# Fitting an antibody to an RNA recognition motif

A phenylalanine on one loop of the target, an RNA recognition motif, lay where both chains of the starting antibody Fv could reach it. Nearby were strands bearing more aromatic rings and a tail rich in arginine.

Target sequence: MQENNKLYVGNLPYTIDDDALANLFAGIEGVEVAEAKVIIDKFSGRSKGFGFVTVANDEMAQVAITAMNGKEVEGREIVVNIAKPMTNRDDRRPSGGGRQNYGRTYR

Starting antibody: VH: QVQLVQSGAEVKKPGASVKVSCETSGYTFDEYEISWVRQAPGHGLEWMGWIFPYANFANYAQKLQGRVTMTTDTSTSTAYMELRSLRSDDTAVYYCARADIDINAADYWGQGTLVTVSS VL: DIQMTQSPSSVSASVGDRVTITCRASQGIDKLLAWFQHKPGKAPKLLIYAASYLQSGVPSRFSGSGSGTDFTLTISSLQPEDFATYYCQQGYDYPYTFGQGTRLEIK

In silico complex, binder last:
């Protein structure tokens, strides 16, 4: 099984991009952010209101959940949970609606 | 081929709870979302919520908030919807569907489960 | 909530006719609209996603168009098996509301 160091972050304000998401979690004492990615709707280019944050290890993921789950960000209470390891989502449909980046998606 | 097979019809009294199961096959369960939709007699389709198995997260229609719980069991590739404090206007056919947030739609649907709430 | 209004509520048409059903959103939803076919005793079936993309296995006589608030579903040459109720659904913001439905009857 993979480490539990990837976080799902939901109910994000649509204004939050990858950098803003990374900065939210990097501000937590004891947390090192390795990657942050907001999921973009491929038809409109708009944030889907959720994303993923990868931290350095399992302990940092738990610290991040405790600090951020239910926290208000720009008037919204965000949700933070351990993301389940997944296969590549970009292979679910043939091209026509765009694709997520394969090399940086959650697994 | 993708299949969603739901539990059988139920008859309930007002105030009871119902839990409908939705067993999936033919795809990797936790790569997609599950949507729940119902249709009361003589009415159109009503979106109840989506559950995100890979995130342990569900988003419910506000009118049902507090009465509905959606869960999954990845080991059996099964989704569940529980509706509590049933009222007569909860009489409906309840559908589960494989949702795909990449297209913002559900592409494969279960056969439906009739829930009748009567005194 | 985003309200979705379909027109007409019902239509009777002959085999071979061109049928157009409209769907209007109470606010802009970009192209985040799906169309479904629902026959009595069967599960709903996805026809069109993202306003204009044909779902795999759906006959090419079905097409969709629109963006913003106004959308159409067109059946270019009506077939006997197209007797059903048709629903639009927005996928822009929770709750993902449906239109009230359009019942298509074949003469």
């Amino acid at each position: 099984m993979q480490e539990n160091n990837k976080l799902y972050v939901g109910n994000l304000p649509y204004t939050i991009d990858d950098d803003a998401l990374a900065n939210l979690f990097a501000g937590i004492e004891g947390v090192e952010v390795a990657e942050a990615k907001v999921i973009i709707d491929k038809f409109s280019g708009r944030s889907k209101g959720f994303g993923f944050v990868t931290v350095a290890n399992d302990e940092m993921a738990q610290v991040a959940i405790t600090a951020m789950n239910g926290k208000e960000v720009e008037g919204r209470e965000i949700v933070v949970n351990i993301a389940k390891p997944m296969t590549n989502r970009d292979d679910r449909r043939p091209s026509g609606g765009g694709r997520q980046n394969y090399g940086r998606t959650y697994r | 081929q993708v299949q969603l097979v739901q539990s059988g019809a139920e008859v309930k009294k007002p105030g009871a709870s119902v839990k409908v199961s939705c067993e999936t096959s033919g795809y990797t369960f936790d790569e997609y979302e599950i949507s729940w939709v119902r249709q009361a007699p003589g009415h159109g389709l009503e979106w109840m919520g989506w559950i995100f198995p890979y995130a342990n997260f569900a988003n419910y229609a506000q009118k049902l908030q507090g009465r509905v719980t959606m869960t999954t069991d990845t080991s059996t590739s099964t989704a569940y919807m529980e509706l509590r404090s049933l009222r007569s206007d909860d009489t409906a056919v309840y559908y589960c569907a494989r949702a795909d947030i990449d297209i913002n739609a559900a592409d494969y649907w279960g056969q439906g489960t009739l829930v009748t709430v009567s005194s | 909530d985003i309200q979705m209004t379909q027109s007409p509520s019902s239509v009777s048409a002959s085999v071979g006719d061109r049928v157009t059903i409209t769907c209007r959103a109470s606010q802009g939803i970009d192209k985040l609209l799906a169309w479904f076919q629902h026959k009595p005793g069967k599960a709903p079936k996805l026809l069109i996603y993202a306003a204009s993309y044909l779902q795999s296995g759906v006959p090419s006589r079905f097409s969709g168009s629109g963006s913003g608030t106004d959308f159409t579903l067109t059946i270019s040459s009506l077939q006997p098996e197209d007797f059903a109720t048709y629903y639009c659904q927005q996928g822009y913001d929770y709750p993902y509301t449906f239109g009230q439905g359009t019942r298509l009857e074949i003469k």

The structures and binding effects here came from computation, so treat them as plausible estimates rather than measurements. A script made each replacement on the best design so far, the incumbent. Numbering runs sequentially along each chain, not by an antibody scheme.

## CDR-H2 and the target's strands

Heavy-chain Phe57 to Ser, with heavy-chain Asp102 to Gly: predicted binding deteriorated versus the starting design. Phe57, in CDR-H2, had rested against the target's Tyr8 and Val79, while Asp102, in CDR-H3, only grazed the target. The variant could not be placed reliably. Lost packing or a floppier loop could have been responsible, but neither replacement was tested alone.

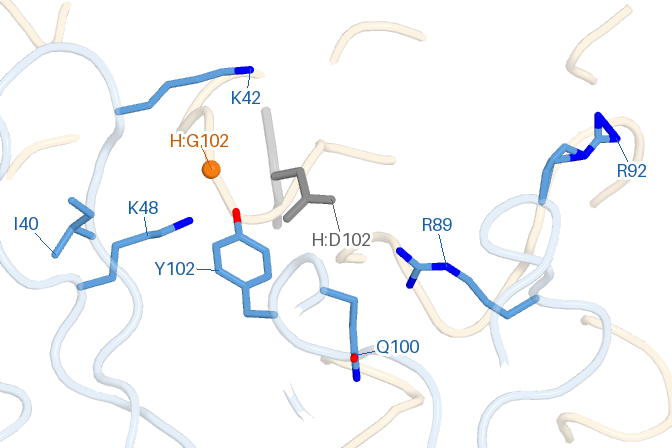
Heavy-chain Asp102 to Gly, with the old side chain gray, the new residue orange and target residues, including Lys42, Arg89 and Arg92, blue. Throughout, dashed lines are the polar contacts of just the one model drawn; a bond that most other predictions lack is treated as absent in the text.

With heavy-chain Phe57 to Leu, predicted binding stayed about where it was. Leucine left the target's Tyr8 and Val79 for Asn11, while heavy-chain Tyr54 picked up contact with Tyr8, perhaps compensating. The ring appeared dispensable, though the incumbent kept it.

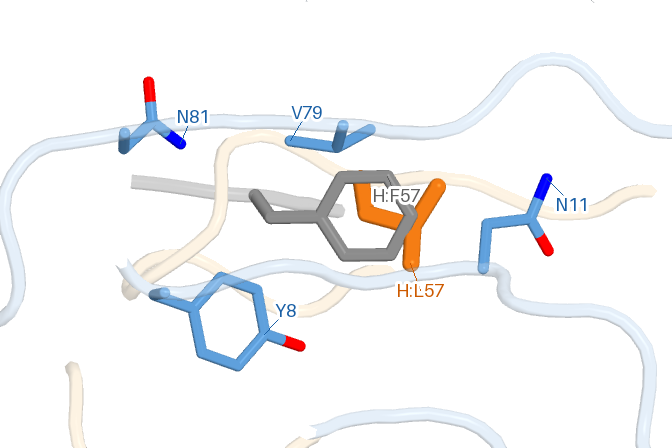
Heavy-chain Phe57 to Leu beside target Tyr8, Asn11, Val79 and Asn81.

For heavy-chain Pro53 to Gln, the computed verdict was an improved binder, and it became the incumbent. Both residues merely brushed the target's Lys84, so the contacts did not explain the gain. An effect on the shape of CDR-H2 was one possibility.

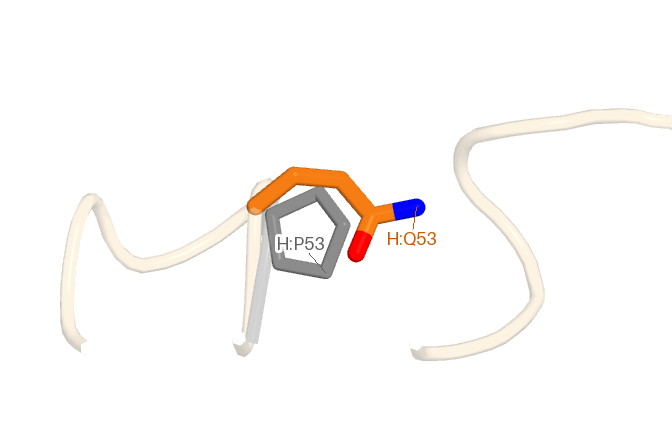
Heavy-chain Pro53 to Gln, with no target residue near enough to draw.

## Around the Phe43 loop and the heavy-chain rim

Light-chain Tyr49 to Leu: modelled binding deteriorated sharply versus the incumbent. This framework tyrosine had lain against the target's Phe43, and without it no dependable pose emerged. Leucine is also hydrophobic, but probably could not stand in for a broad, flat ring. Tyrosine stayed.

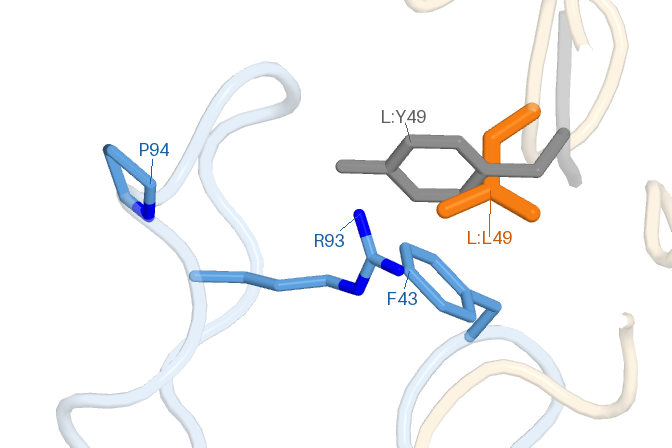
Light-chain Tyr49 to Leu, laid onto the earlier design's pose, with target Phe43, Arg93 and Pro94.

What heavy-chain Glu33 to Gly did to predicted binding was lower it. This CDR-H1 glutamate had paired with the target's Arg89 in the starting model, but had no steady target contact in the incumbent, and neither did glycine. The pose shifted, and light-chain Asp93 lost a salt bridge to target Arg46. Glutamate, which may have helped indirectly, was retained.

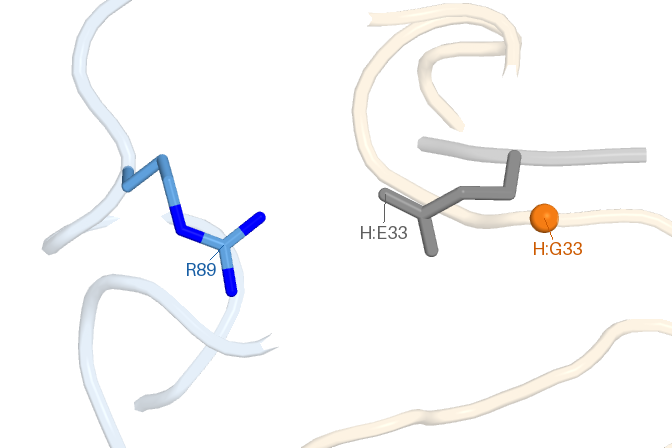
Heavy-chain Glu33 to Gly near target Arg89.

The design with light-chain Tyr92 to Trp was predicted to be a better binder and took over as incumbent. This CDR-L3 position kept its backbone hydrogen bond and packing with the target's Arg46, but gave up the side-chain hydrogen bond. The larger indole may have offered a better face for arginine's flat, positively charged tip.

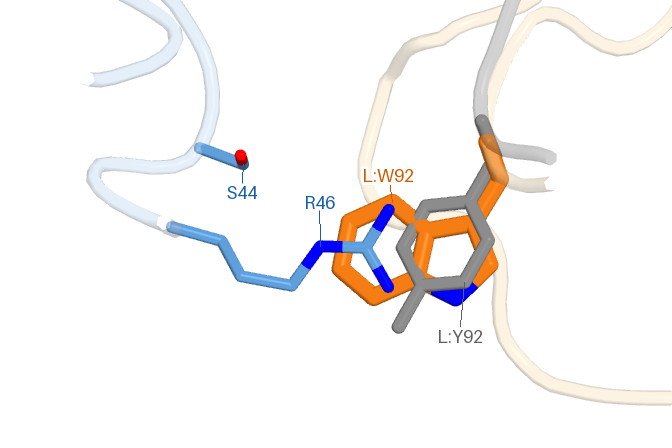
Light-chain Tyr92 to Trp beside target Ser44 and Arg46.

Heavy-chain Asn56 to Asp: expected binding held steady, and the incumbent stood. A backbone hydrogen bond from this CDR-H2 position to the target's Asn81 faded to a glancing contact. Elsewhere, heavy-chain Glu31 and Asp100 gained polar contacts with target Arg92, possibly offsetting the loss.

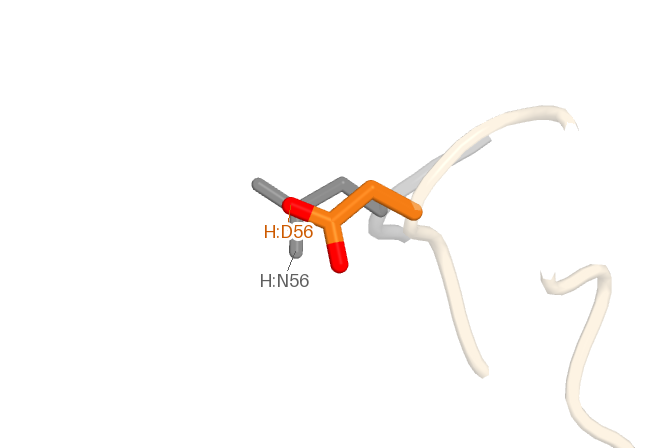
Heavy-chain Asn56 to Asp, with no target residue within drawing range.

## CDR-H3 against the Phe43 loop

With heavy-chain Ile103 to Val, predicted binding fell steeply, so isoleucine remained. Valine actually settled against the target's Phe43, which isoleucine had only skimmed. But the pose moved, and the heavy chain lost contacts with target Asn81 and Lys84. Bringing a shorter side chain up to the loop may have cost the fit elsewhere.

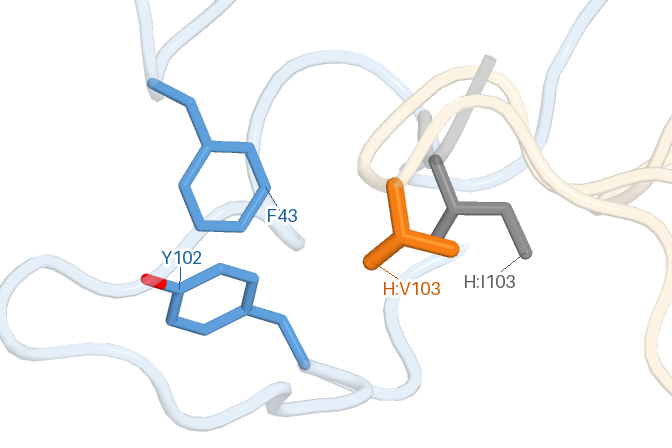
Heavy-chain Ile103 to Val with target Phe43 and Tyr102.

For heavy-chain Asn104 to Phe, the modelled verdict was a badly impaired binder, and it was dropped. Asparagine had hydrogen-bonded to the target's Asp41 and Lys48, a pair well suited to an amide that both donates and accepts. Phenylalanine's bulkier side chain can do neither, which may be why no convincing pose was found.

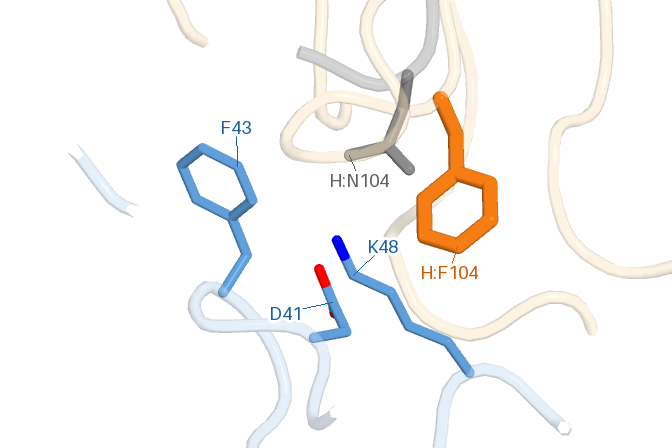
Heavy-chain Asn104 to Phe among target Asp41, Phe43 and Lys48.

## CDR-H1 and CDR-H2 along the strands and tail

Heavy-chain Tyr54 to Lys: computed binding weakened, leaving the incumbent in place. The backbone-to-backbone hydrogen bond with the target's Lys84 survived, but packing against Lys84 and Arg107 vanished. A positive side chain was probably a poor substitute for a ring among these basic neighbors.

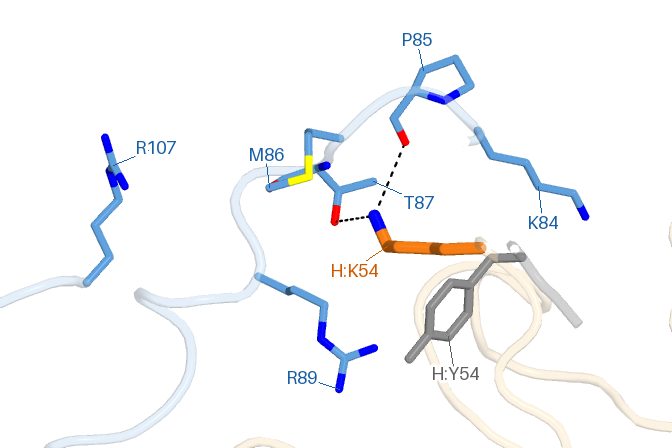
Heavy-chain Tyr54 to Lys with target residues including Lys84, Met86 and Arg107.

When heavy-chain Asp30 to Leu came with heavy-chain Phe57 to His, predicted binding went up, and both were carried forward. Leucine traded a salt bridge with the target's Lys84 for packing, plausibly along lysine's hydrocarbon stem. Histidine preserved contact with target Tyr8 and Val79 and added a hydrogen bond to Tyr8. Either replacement, or both, could have supplied the gain.

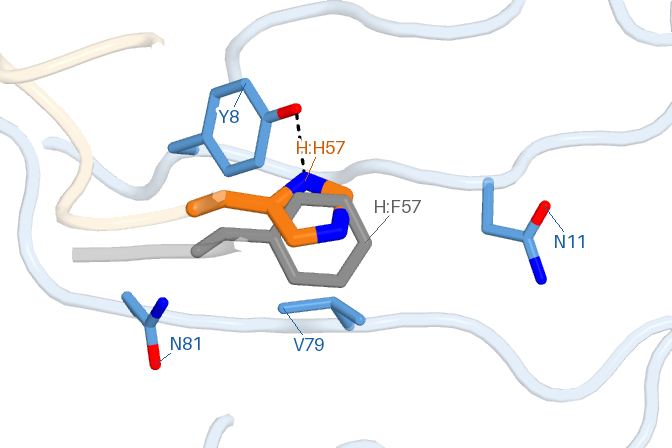
Heavy-chain Phe57 to His beside target Tyr8, Asn11, Val79 and Asn81.

The design combining heavy-chain Glu31 to Lys and heavy-chain Gln53 to Ala was predicted to be a poorer binder and was set aside. Lysine found a salt bridge with the target's Asp91 but surrendered glutamate's contacts with Thr87 and Arg89. Alanine, like glutamine, hardly reached target Lys84. Reversing a charge beside the basic tail may have hurt, but the pairing left the cause uncertain.

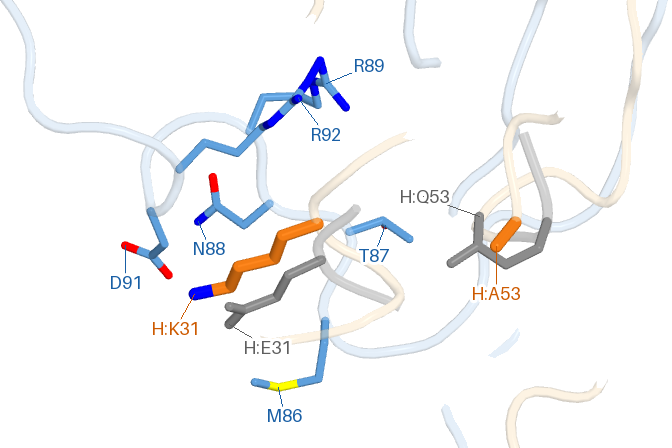
Heavy-chain Glu31 to Lys and Gln53 to Ala, with target residues including Thr87, Arg89 and Asp91.

Heavy-chain Tyr32 to Phe, with heavy-chain Phe52 to Trp: predicted binding deteriorated, and neither was kept. Without its hydroxyl, position 32 lost both its hydrogen bond and its packing with the target's Arg92. Tryptophan still met target Phe50, while nearby heavy-chain contacts with target Lys84 and Thr87 disappeared. The missing hydroxyl and the added bulk were both plausible culprits.

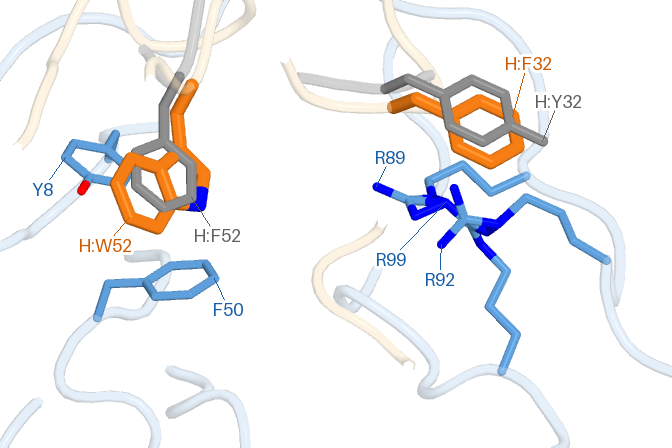
Heavy-chain Phe52 to Trp and Tyr32 to Phe, with target residues including Tyr8, Phe50 and Arg92.

## Beside the target's Ser44 and Lys84

With light-chain Asp30 to Ser, modelled binding stayed roughly put, as did the incumbent. Either side chain at this CDR-L1 position leaned on the target's Ser44, suggesting that the negative charge mattered little there.

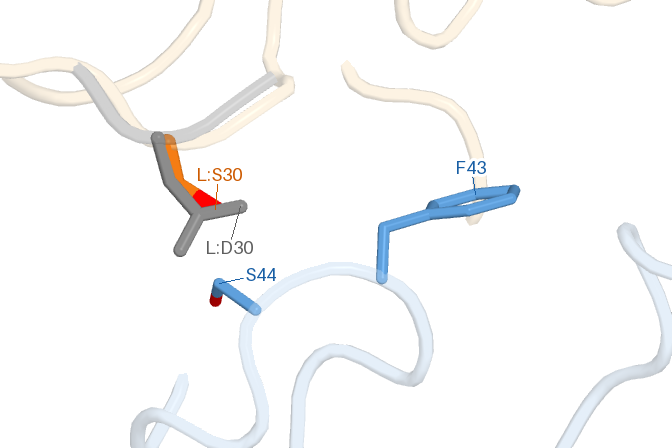
Light-chain Asp30 to Ser near target Phe43 and Ser44.

For heavy-chain Gln53 to Ala alone, the computed verdict was an impaired binder, so glutamine stayed. Contact with the target's Lys84 remained marginal, but heavy-chain Thr74 lost its hydrogen bond to that lysine, and heavy-chain Asp102 its salt bridge to target Arg89. Glutamine's earlier benefit thus seemed to involve its own side chain, beyond the removal of proline. Alanine could also have accounted for the decline when it was paired with heavy-chain Glu31 to Lys.

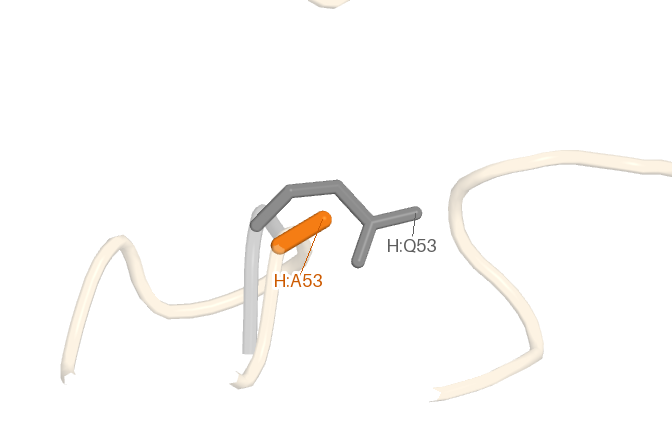
Heavy-chain Gln53 to Ala, with no target residue close enough to show.

Heavy-chain Tyr54 to Phe: predicted binding held steady, and the incumbent was unchanged. Phenylalanine maintained the packing against the target's Phe52 and Met86 and the backbone bond with Lys84, and also reached Tyr8. Taken with the lysine result, this suggested that the ring mattered more than its hydroxyl.

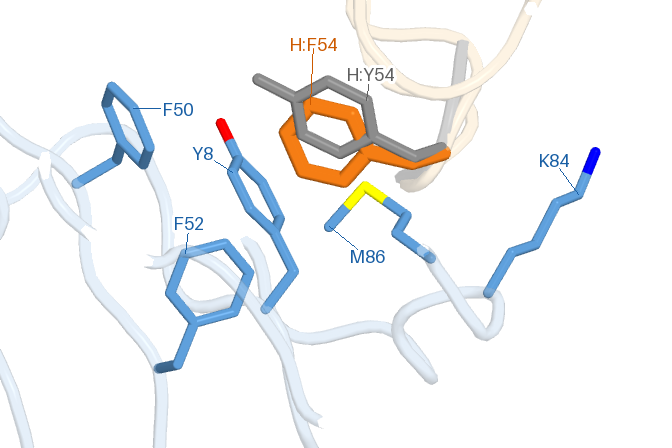
Heavy-chain Tyr54 to Phe among target Tyr8, Phe50, Phe52, Lys84 and Met86.

## The whole interface

The best design carried heavy-chain Asp30 to Leu, Pro53 to Gln and Phe57 to His, plus light-chain Tyr92 to Trp. It was predicted to bind far better than the start, with a confidently modelled interface.

Final antibody: VH: QVQLVQSGAEVKKPGASVKVSCETSGYTFLEYEISWVRQAPGHGLEWMGWIFQYANHANYAQKLQGRVTMTTDTSTSTAYMELRSLRSDDTAVYYCARADIDINAADYWGQGTLVTVSS VL: DIQMTQSPSSVSASVGDRVTITCRASQGIDKLLAWFQHKPGKAPKLLIYAASYLQSGVPSRFSGSGSGTDFTLTISSLQPEDFATYYCQQGWDYPYTFGQGTRLEIK

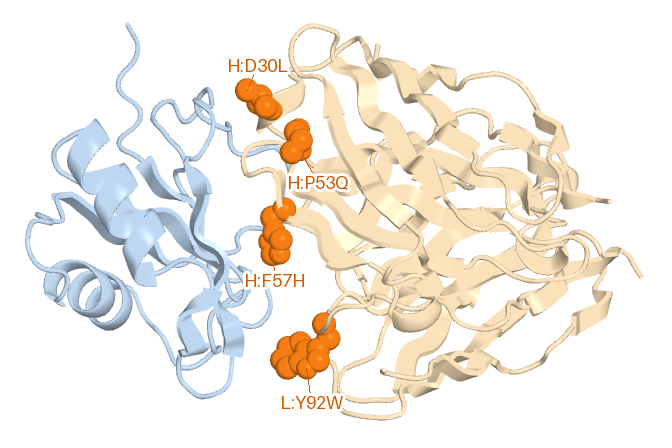
The final complex, with the target pale blue, the binder pale orange and side chains that differ from the start as orange spheres.

Along the target's Phe43 loop, the predictions favored aromatic partners: light-chain Tyr49 for Phe43 and light-chain Trp92 for Arg46. Beside them, they favored isoleucine at heavy-chain 103 and a small hydrogen-bonding amide at heavy-chain 104.

Over the strands and the start of the tail, they favored a ring at heavy-chain 54, with or without a hydroxyl, and glutamine at heavy-chain 53 despite its scant contact. Heavy-chain Leu30 and His57 were favored as a pair. Heavy-chain Asp100, Asp102 and Asp107 met the tail's arginines in the final model, though none was tested alone.

The replacements to avoid, by these predictions, were above all leucine at light-chain 49, valine at heavy-chain 103 and phenylalanine at heavy-chain 104. Glycine at heavy-chain 33, alanine at 53 and lysine at 54 carried smaller but clear predicted costs.